# Exploring edits to a minibinder against an archaeal MoaD family protein

The target is a MoaD family protein from Archaea.

Target sequence: MVKVKFLLFATLRETYNTKEIEVECDGTLKDAVVKASEKLGKEFYNEIFEDGSYRKDRIILINGRHIQFVTTQELKDGDTIAVFPPIAGG

Starting binder sequence: PATLTLNFVAENKKGETKNVTVTITLDKGKEDYAYKGKPDALKKDKNYVVYAHAAIRDGTLTPAAKLVNKKDPDLDWYATFVSAVLNQ

Modelled complex:
């Protein structure tokens, strides 16, 4: 089990009433999101995933790098997962 | 008013890279910023829009950006933060 931290930004802080949450998971992003959803509510899963795939209308960073460029099956202790809401128009 | 210039390196799935800059205007007491505009890279292709966020909390900056192709998401560029410059 590894400890990872979700950092929530902008409107997500208000929606979930927290700026961050720490979870223990099996080292996969999917399990980390499931564990976070147990604490934040089941709707949190849909901030990250849509039909089993990462949502394309989000920016999600693992240790500052986009999830599209990172292996999500090998999270490590102390990894951070920054989640941003969809970009609203101006 | 103070501005914060965010420097990114954007990468597409072919591994090509471009420097991208986003400037936000800081408001006192505001911690979360969003930006949408034309990128200063890929200017000949009008299909691109840059989307960026910046969060400033307890002296920590958390920036993020993406260059979205309006016609084809497979042509998106993913921006990694490099540095920021504060101008007062």
């Amino acid at each position: 089990m590894v400890k990872v931290k979700f950092l929530l930004f902008a409107t997500l802080r208000e929606t979930y009433n927290t700026k961050e949450i720490e979870v223990e998971c099996d080292g996969t992003l999917k399990d980390a999101v499931v564990k976070a959803s147990e604490k934040l509510g089941k709707e949190f899963y849909n901030e990250i995933f849509e039909d089993g795939s990462y949502r394309k209308d989000r920016i999600i960073l693992i240790n500052g790098r986009h999830i599209q460029f990172v292996t999500t099956q090998e999270l490590k202790d102390g990894d951070t997962i920054a989640v941003f809401p969809p970009i609203a128009g101006g | 008013p103070a501005t914060l210039t965010l420097n990114f390196v954007a990468e597409n799935k072919k591994g090509e890279t471009k420097n991208v800059t986003v400037t936000i205007t800081l408001d006192k007491g505001k911690e979360d910023y969003a930006y949408k505009g034309k990128p200063d890279a890929l200017k000949k292709d009008k299909n691109y829009v840059v989307y960026a966020h910046a969060a400033i909390r307890d002296g920590t900056l958390t920036p993020a950006a993406k260059l979205v192709n309006k016609k084809d998401p497979d042509l998106d560029w993913y921006a990694t933060f490099v540095s920021a410059v504060l101008n007062q």

Every structure and binding effect described here is predicted by computation, not measured.

## Lys13Leu

Binder Lys13 sits in a loop and makes no lasting contact with the target. What happens when leucine takes its place?

Result: Predicted affinity increases, and Lys13Leu enters the working design, on which each new variant is built. Leu13 rests against target Phe69, while binder Tyr51 gains contact with target Ala88. A nonpolar side chain probably suits the phenyl ring better than a charged one.

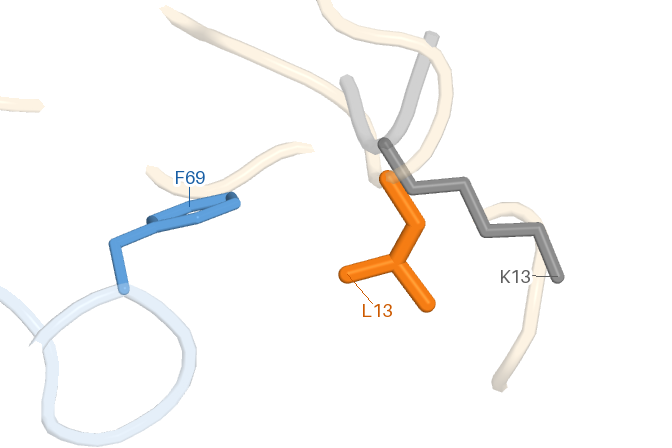
Lys13Leu beside target Phe69, with the old side chain in gray, the new one in orange and the target in blue. Each close-up shows one of several predicted models, with close polar atoms joined by dashes; the text follows the consensus of the predictions, so the two can differ.

## Lys66Val

On binder strand 5, Lys66 hydrogen-bonds to the backbone of target Lys56 and lies against target Ile59 and Ile87. How does a short, branched valine compare?

Result: The variant ranks far lower, and no reliable bound arrangement emerges. Valine lacks both lysine's reach and its hydrogen-bonding amino group, and either loss could matter. Lys66 stays.

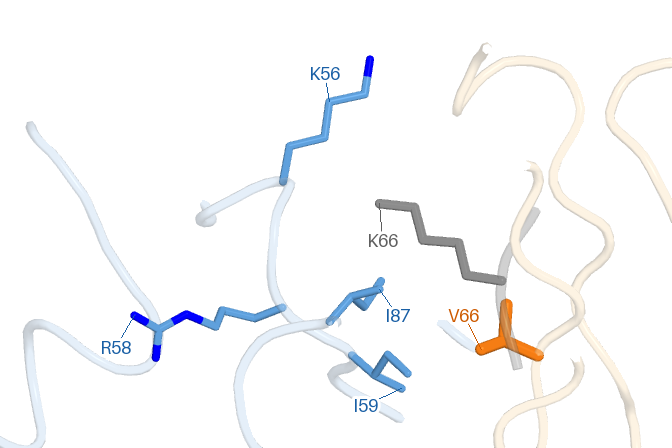
Lys66Val with target Lys56, Arg58, Ile59 and Ile87.

## Tyr78Gln

Tyr78, on binder strand 6, meets target His66, Gln68 and Phe69. What follows from exchanging it for glutamine?

Result: Predicted affinity decreases sharply, and the binder's placement becomes uncertain. A flexible amide probably cannot replace the broad packing surface of an aromatic ring. The working design keeps Tyr78.

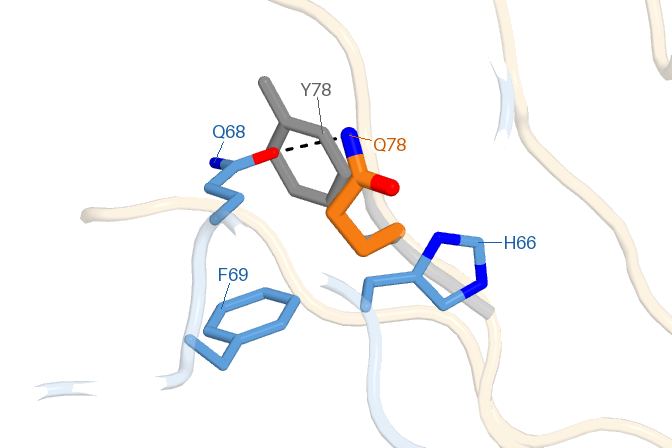
Tyr78Gln with target His66, Gln68 and Phe69.

## Trp77Tyr

Its neighbor on binder strand 6, Trp77, has no persistent contact with the target. Does a smaller aromatic residue, tyrosine, make a difference?

Result: The variant ranks lower and is set aside. Tyr77 makes no lasting contact either, but binder Lys36 gains target Gly89 and binder Tyr51 loses target Ala88. The effect may be indirect, through packing within the binder, though the contacts do not settle this.

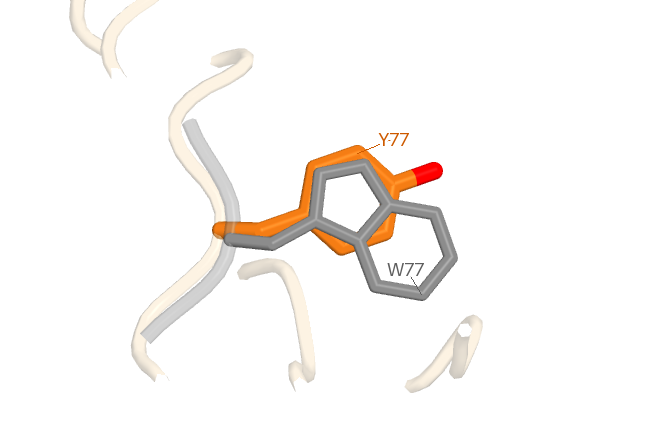
Trp77Tyr, with no target residue near enough to be drawn.

## Tyr51Glu

Tyr51, on binder strand 4, lies against target Ile87 and Ala88. How does negatively charged glutamate fare here?

Result: Predicted affinity increases, and Tyr51Glu joins Lys13Leu in the working design. Glu51 keeps only the Ile87 contact. Binder Ala34 and Lys36 now also reach Ile87, and binder Glu31 forms a salt bridge with target Arg13, although binder Leu13 loses target Phe69. Removing the bulky ring may let neighboring residues settle closer, while glutamate's methylene groups preserve some packing.

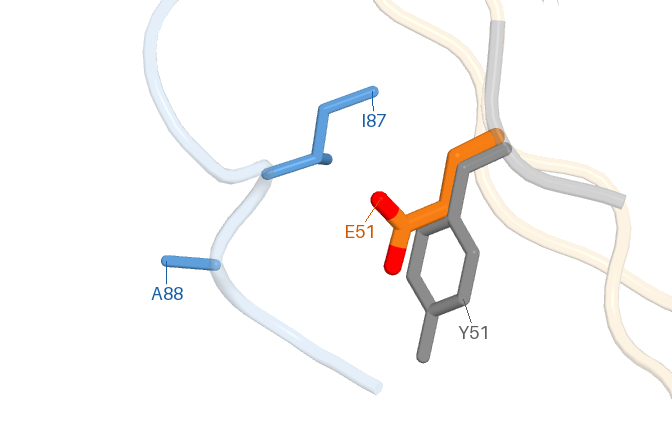
Tyr51Glu with target Ile87 and Ala88.

## Ala64Met

Ala64, on binder strand 5, touches the hydrophobic target residues Ile59 and Phe84. What does the longer nonpolar side chain of methionine do?

Result: The variant ranks far lower, with no dependable model of the complex, so Ala64 remains. Methionine matches the patch chemically, but the space probably accommodates little more than a methyl group.

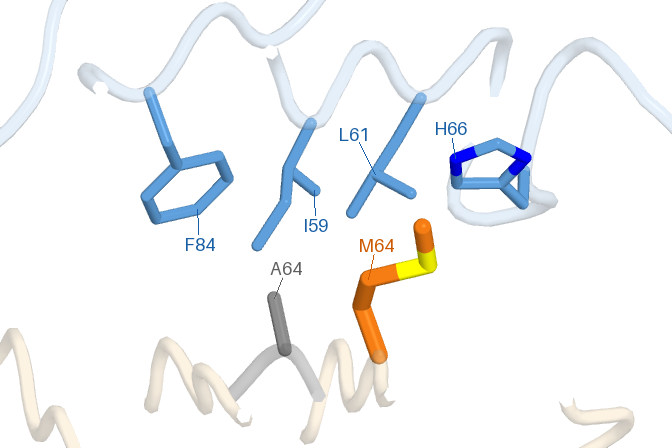
Ala64Met with target Ile59, Leu61, His66 and Phe84.

## Ala64Glu

What if binder Ala64, still against target Ile59 and Phe84, becomes glutamate instead?

Result: Predicted affinity decreases steeply, and the binder cannot be placed with confidence. Crowding would explain both replacements, and burying a charge probably adds a further cost. Alanine is retained.

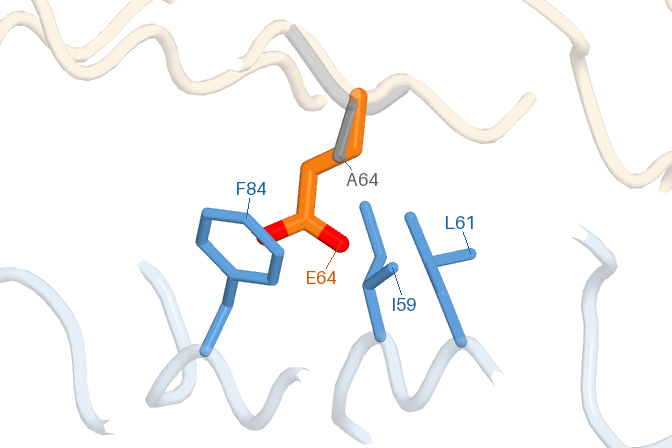
Ala64Glu laid onto the earlier design's pose, with target Ile59, Leu61 and Phe84.

## Glu51Gly

Binder Glu51 contacts target Ile87 from strand 4. What is the effect of glycine, which has no side chain?

Result: This variant ranks far lower and has no well-defined bound position. Glycine removes the packing that both tyrosine and glutamate offer Ile87, and its flexibility may also destabilize the strand. Glu51 is kept.

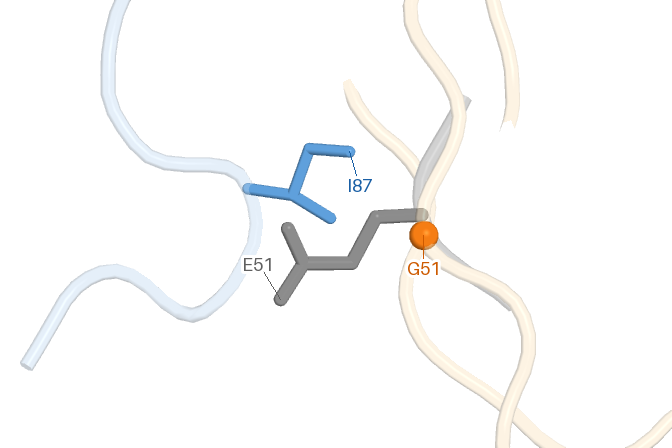
Glu51Gly with target Ile87.

## Asn12Trp

Asn12, on binder strand 1, only grazes target Phe69. How does the design respond to a large aromatic tryptophan?

Result: Predicted affinity decreases greatly, and the edit is dropped. Trp12 finds no stable partner on the target, and binder His53 loses its packing against target Pro85. The added bulk may shift the binder, but the contacts alone hardly explain so large an effect.

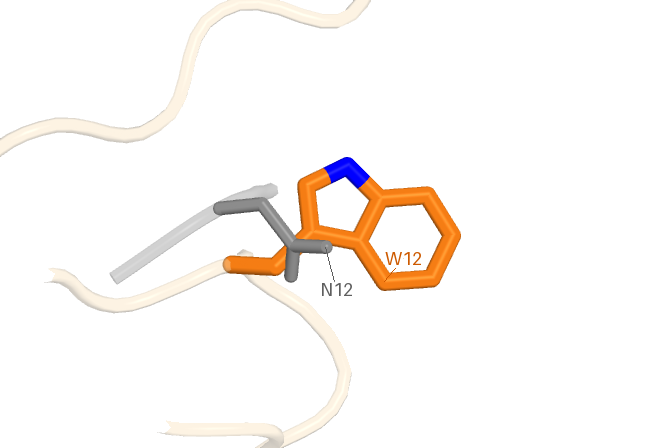
Asn12Trp, with no target residue close enough to show.

## His53Arg

His53, on binder strand 4, nestles against target Phe84, Pro85 and Ile87 and hydrogen-bonds to the Pro85 backbone. What changes with arginine, a longer hydrogen-bond donor?

Result: The variant ranks far lower, so His53 stays. Arg53 bonds to the backbones of target Pro85 and Pro86 and still touches Phe84 and Ile87, but no longer packs against Pro85. Elsewhere, binder Ala64 gains target Leu61 and binder Pro73 loses target Lys56. The fit of histidine's compact ring seems to matter more than an added hydrogen bond.

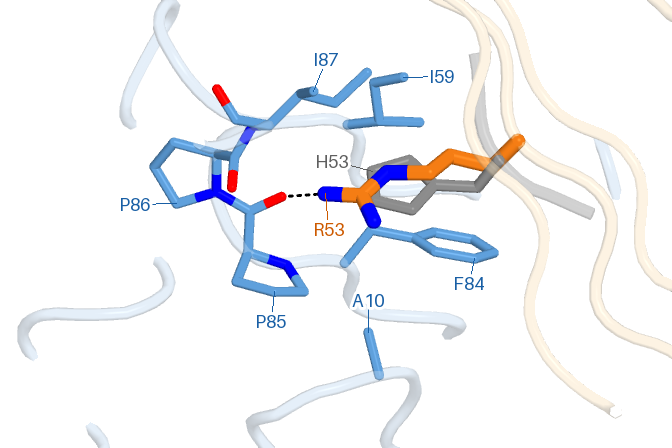
His53Arg with target Ala10, Ile59, Phe84, Pro85, Pro86 and Ile87.

## Ala34Ser

Ala34, on binder strand 3, touches target Ile87. Does it matter if serine adds a hydroxyl group?

Result: Predicted affinity decreases, and Ala34 is retained. Ser34 still touches Ile87, so the contacts offer no clear explanation. A polar group may simply be less suited to this hydrocarbon surface.

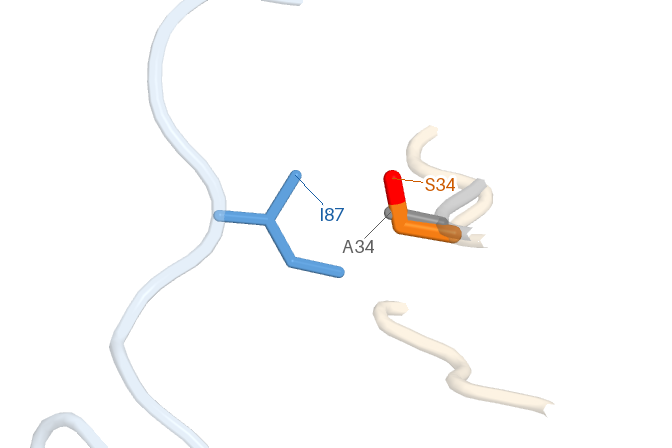
Ala34Ser with target Ile87.

## Thr62Tyr

Thr62, on binder strand 5, rests against target Phe9. What comes of putting a larger tyrosine here?

Result: The variant ranks higher, and Thr62Tyr is added to the working design. Tyr62 covers target Leu7 as well as Phe9. Binder Leu13 regains target Phe69, and binder Arg57 hydrogen-bonds to the backbone of target Lys19. The ring probably helps by spanning more of the target strand's hydrophobic surface.

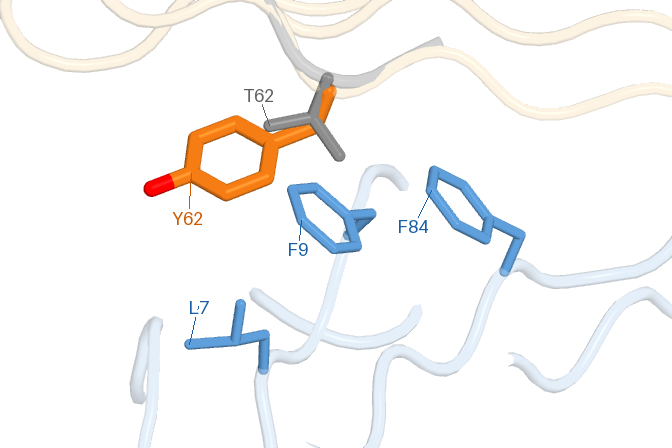
Thr62Tyr with target Leu7, Phe9 and Phe84.

## Lys36Gly

Lys36, on binder strand 3, lies along target Ile87 and Gly89. What happens when it is cut back to glycine?

Result: Predicted affinity is essentially unchanged, and the working design keeps Lys36. Gly36 only brushes Ile87, and binder His53 loses its packing against target Pro85. The lysine's contacts apparently contribute little, and losing that Pro85 contact need not be costly in itself.

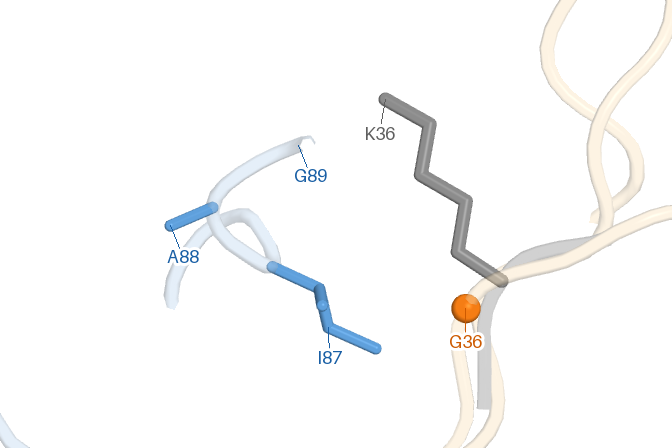
Lys36Gly with target Ile87, Ala88 and Gly89.

## Glu11Leu

Glu11, on binder strand 1, leans on target Phe69. How does nonpolar leucine compare?

Result: The variant ranks about the same, so Glu11 remains. Leu11 also contacts Phe69, suggesting that either side chain offers enough hydrocarbon surface here.

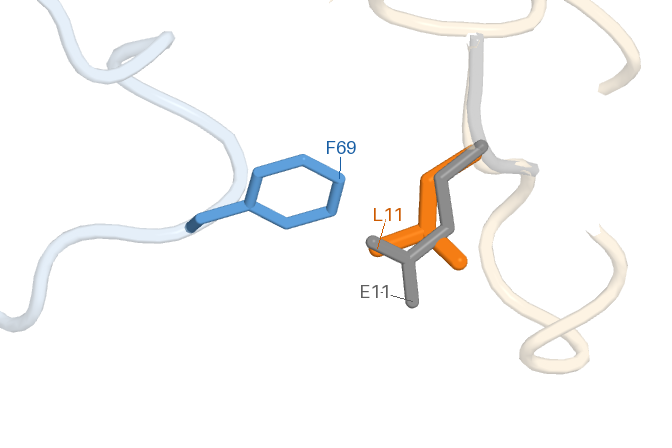
Glu11Leu with target Phe69.

## Asp74Tyr

Asp74, in a binder loop, forms a salt bridge with target Lys56. What does an uncharged tyrosine do in its place?

Result: Predicted affinity holds about level, and the edit is not carried forward. The salt bridge disappears, and Tyr74 makes no lasting target contact. The charge pair may be worth little because water competes for both partners.

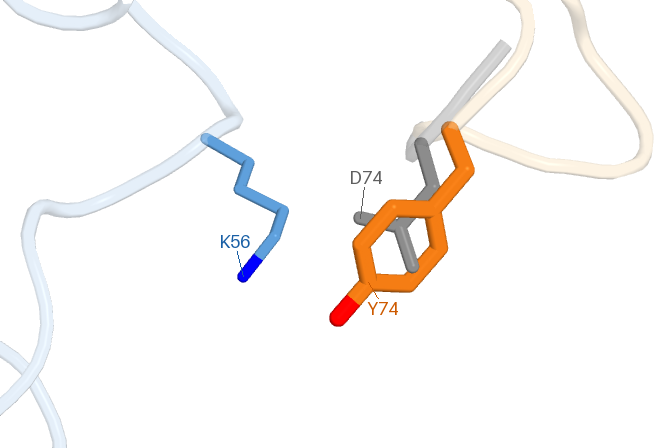
Asp74Tyr with target Lys56.

## Ala64Glu with Tyr62 present

Binder Ala64 still touches target Ile59 and Phe84, but strand 5 now also carries Tyr62. How does glutamate at position 64 fare in this setting?

Result: Again the variant ranks far lower, without a reliable bound arrangement, and Ala64 stays. The likely problems of crowding and buried charge appear to persist despite the nearby edit.

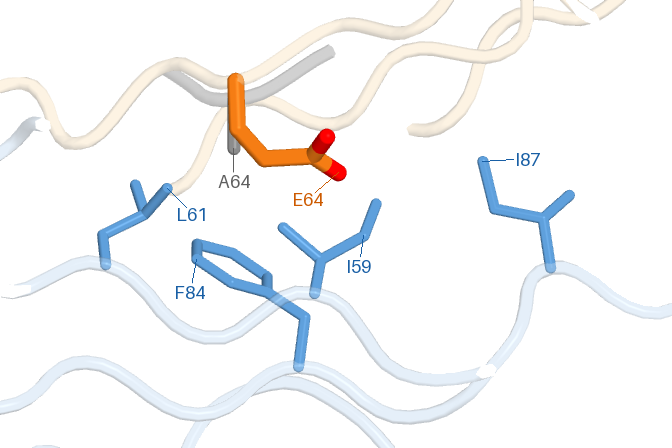
Ala64Glu with target Ile59, Leu61, Phe84 and Ile87.

## Lys13Leu + Tyr51Glu + Thr62Tyr

The best design overall combines these three edits. It ranks far higher than the start, and its interface is predicted with confidence.

Final binder sequence: PATLTLNFVAENLKGETKNVTVTITLDKGKEDYAYKGKPDALKKDKNYVVEAHAAIRDGTLYPAAKLVNKKDPDLDWYATFVSAVLNQ

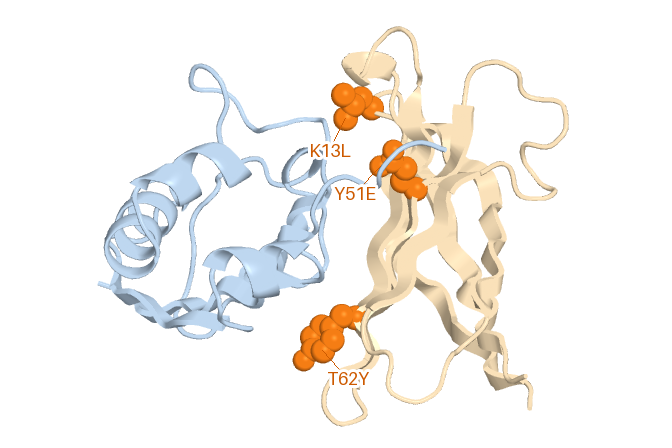
The whole final complex, with the target in pale blue, the binder in pale orange and side chains that differ from the start as orange spheres.

## What this target wants from a binder

The predictions favor a close fit around target Ile59, Phe84, Pro85 and Ile87. On the binder, this means a small alanine at 64, a compact histidine at 53 and a long lysine at 66, the last two combining packing with hydrogen bonds to the target backbone. Beside target Ile87, binder position 34 prefers alanine to serine, and position 51 prefers glutamate to tyrosine, with glycine strongly disfavored.

Around this center, larger packing surfaces are favored: binder Tyr62 over target Leu7 and Phe9, and binder Tyr78 and Leu13 against target Phe69. Backbone hydrogen bonds from binder Ala65 and Ala79 to target His66 appear in both the starting and final models, though no variant tests them. Binder positions 11, 36 and 74 each tolerate the one replacement tried.

The predictions argue against bulk or charge at binder position 64, arginine at 53, valine at 66 and glutamine at 78. They also favor keeping binder Asn12 and Trp77, which matter despite having little or no direct contact with the target.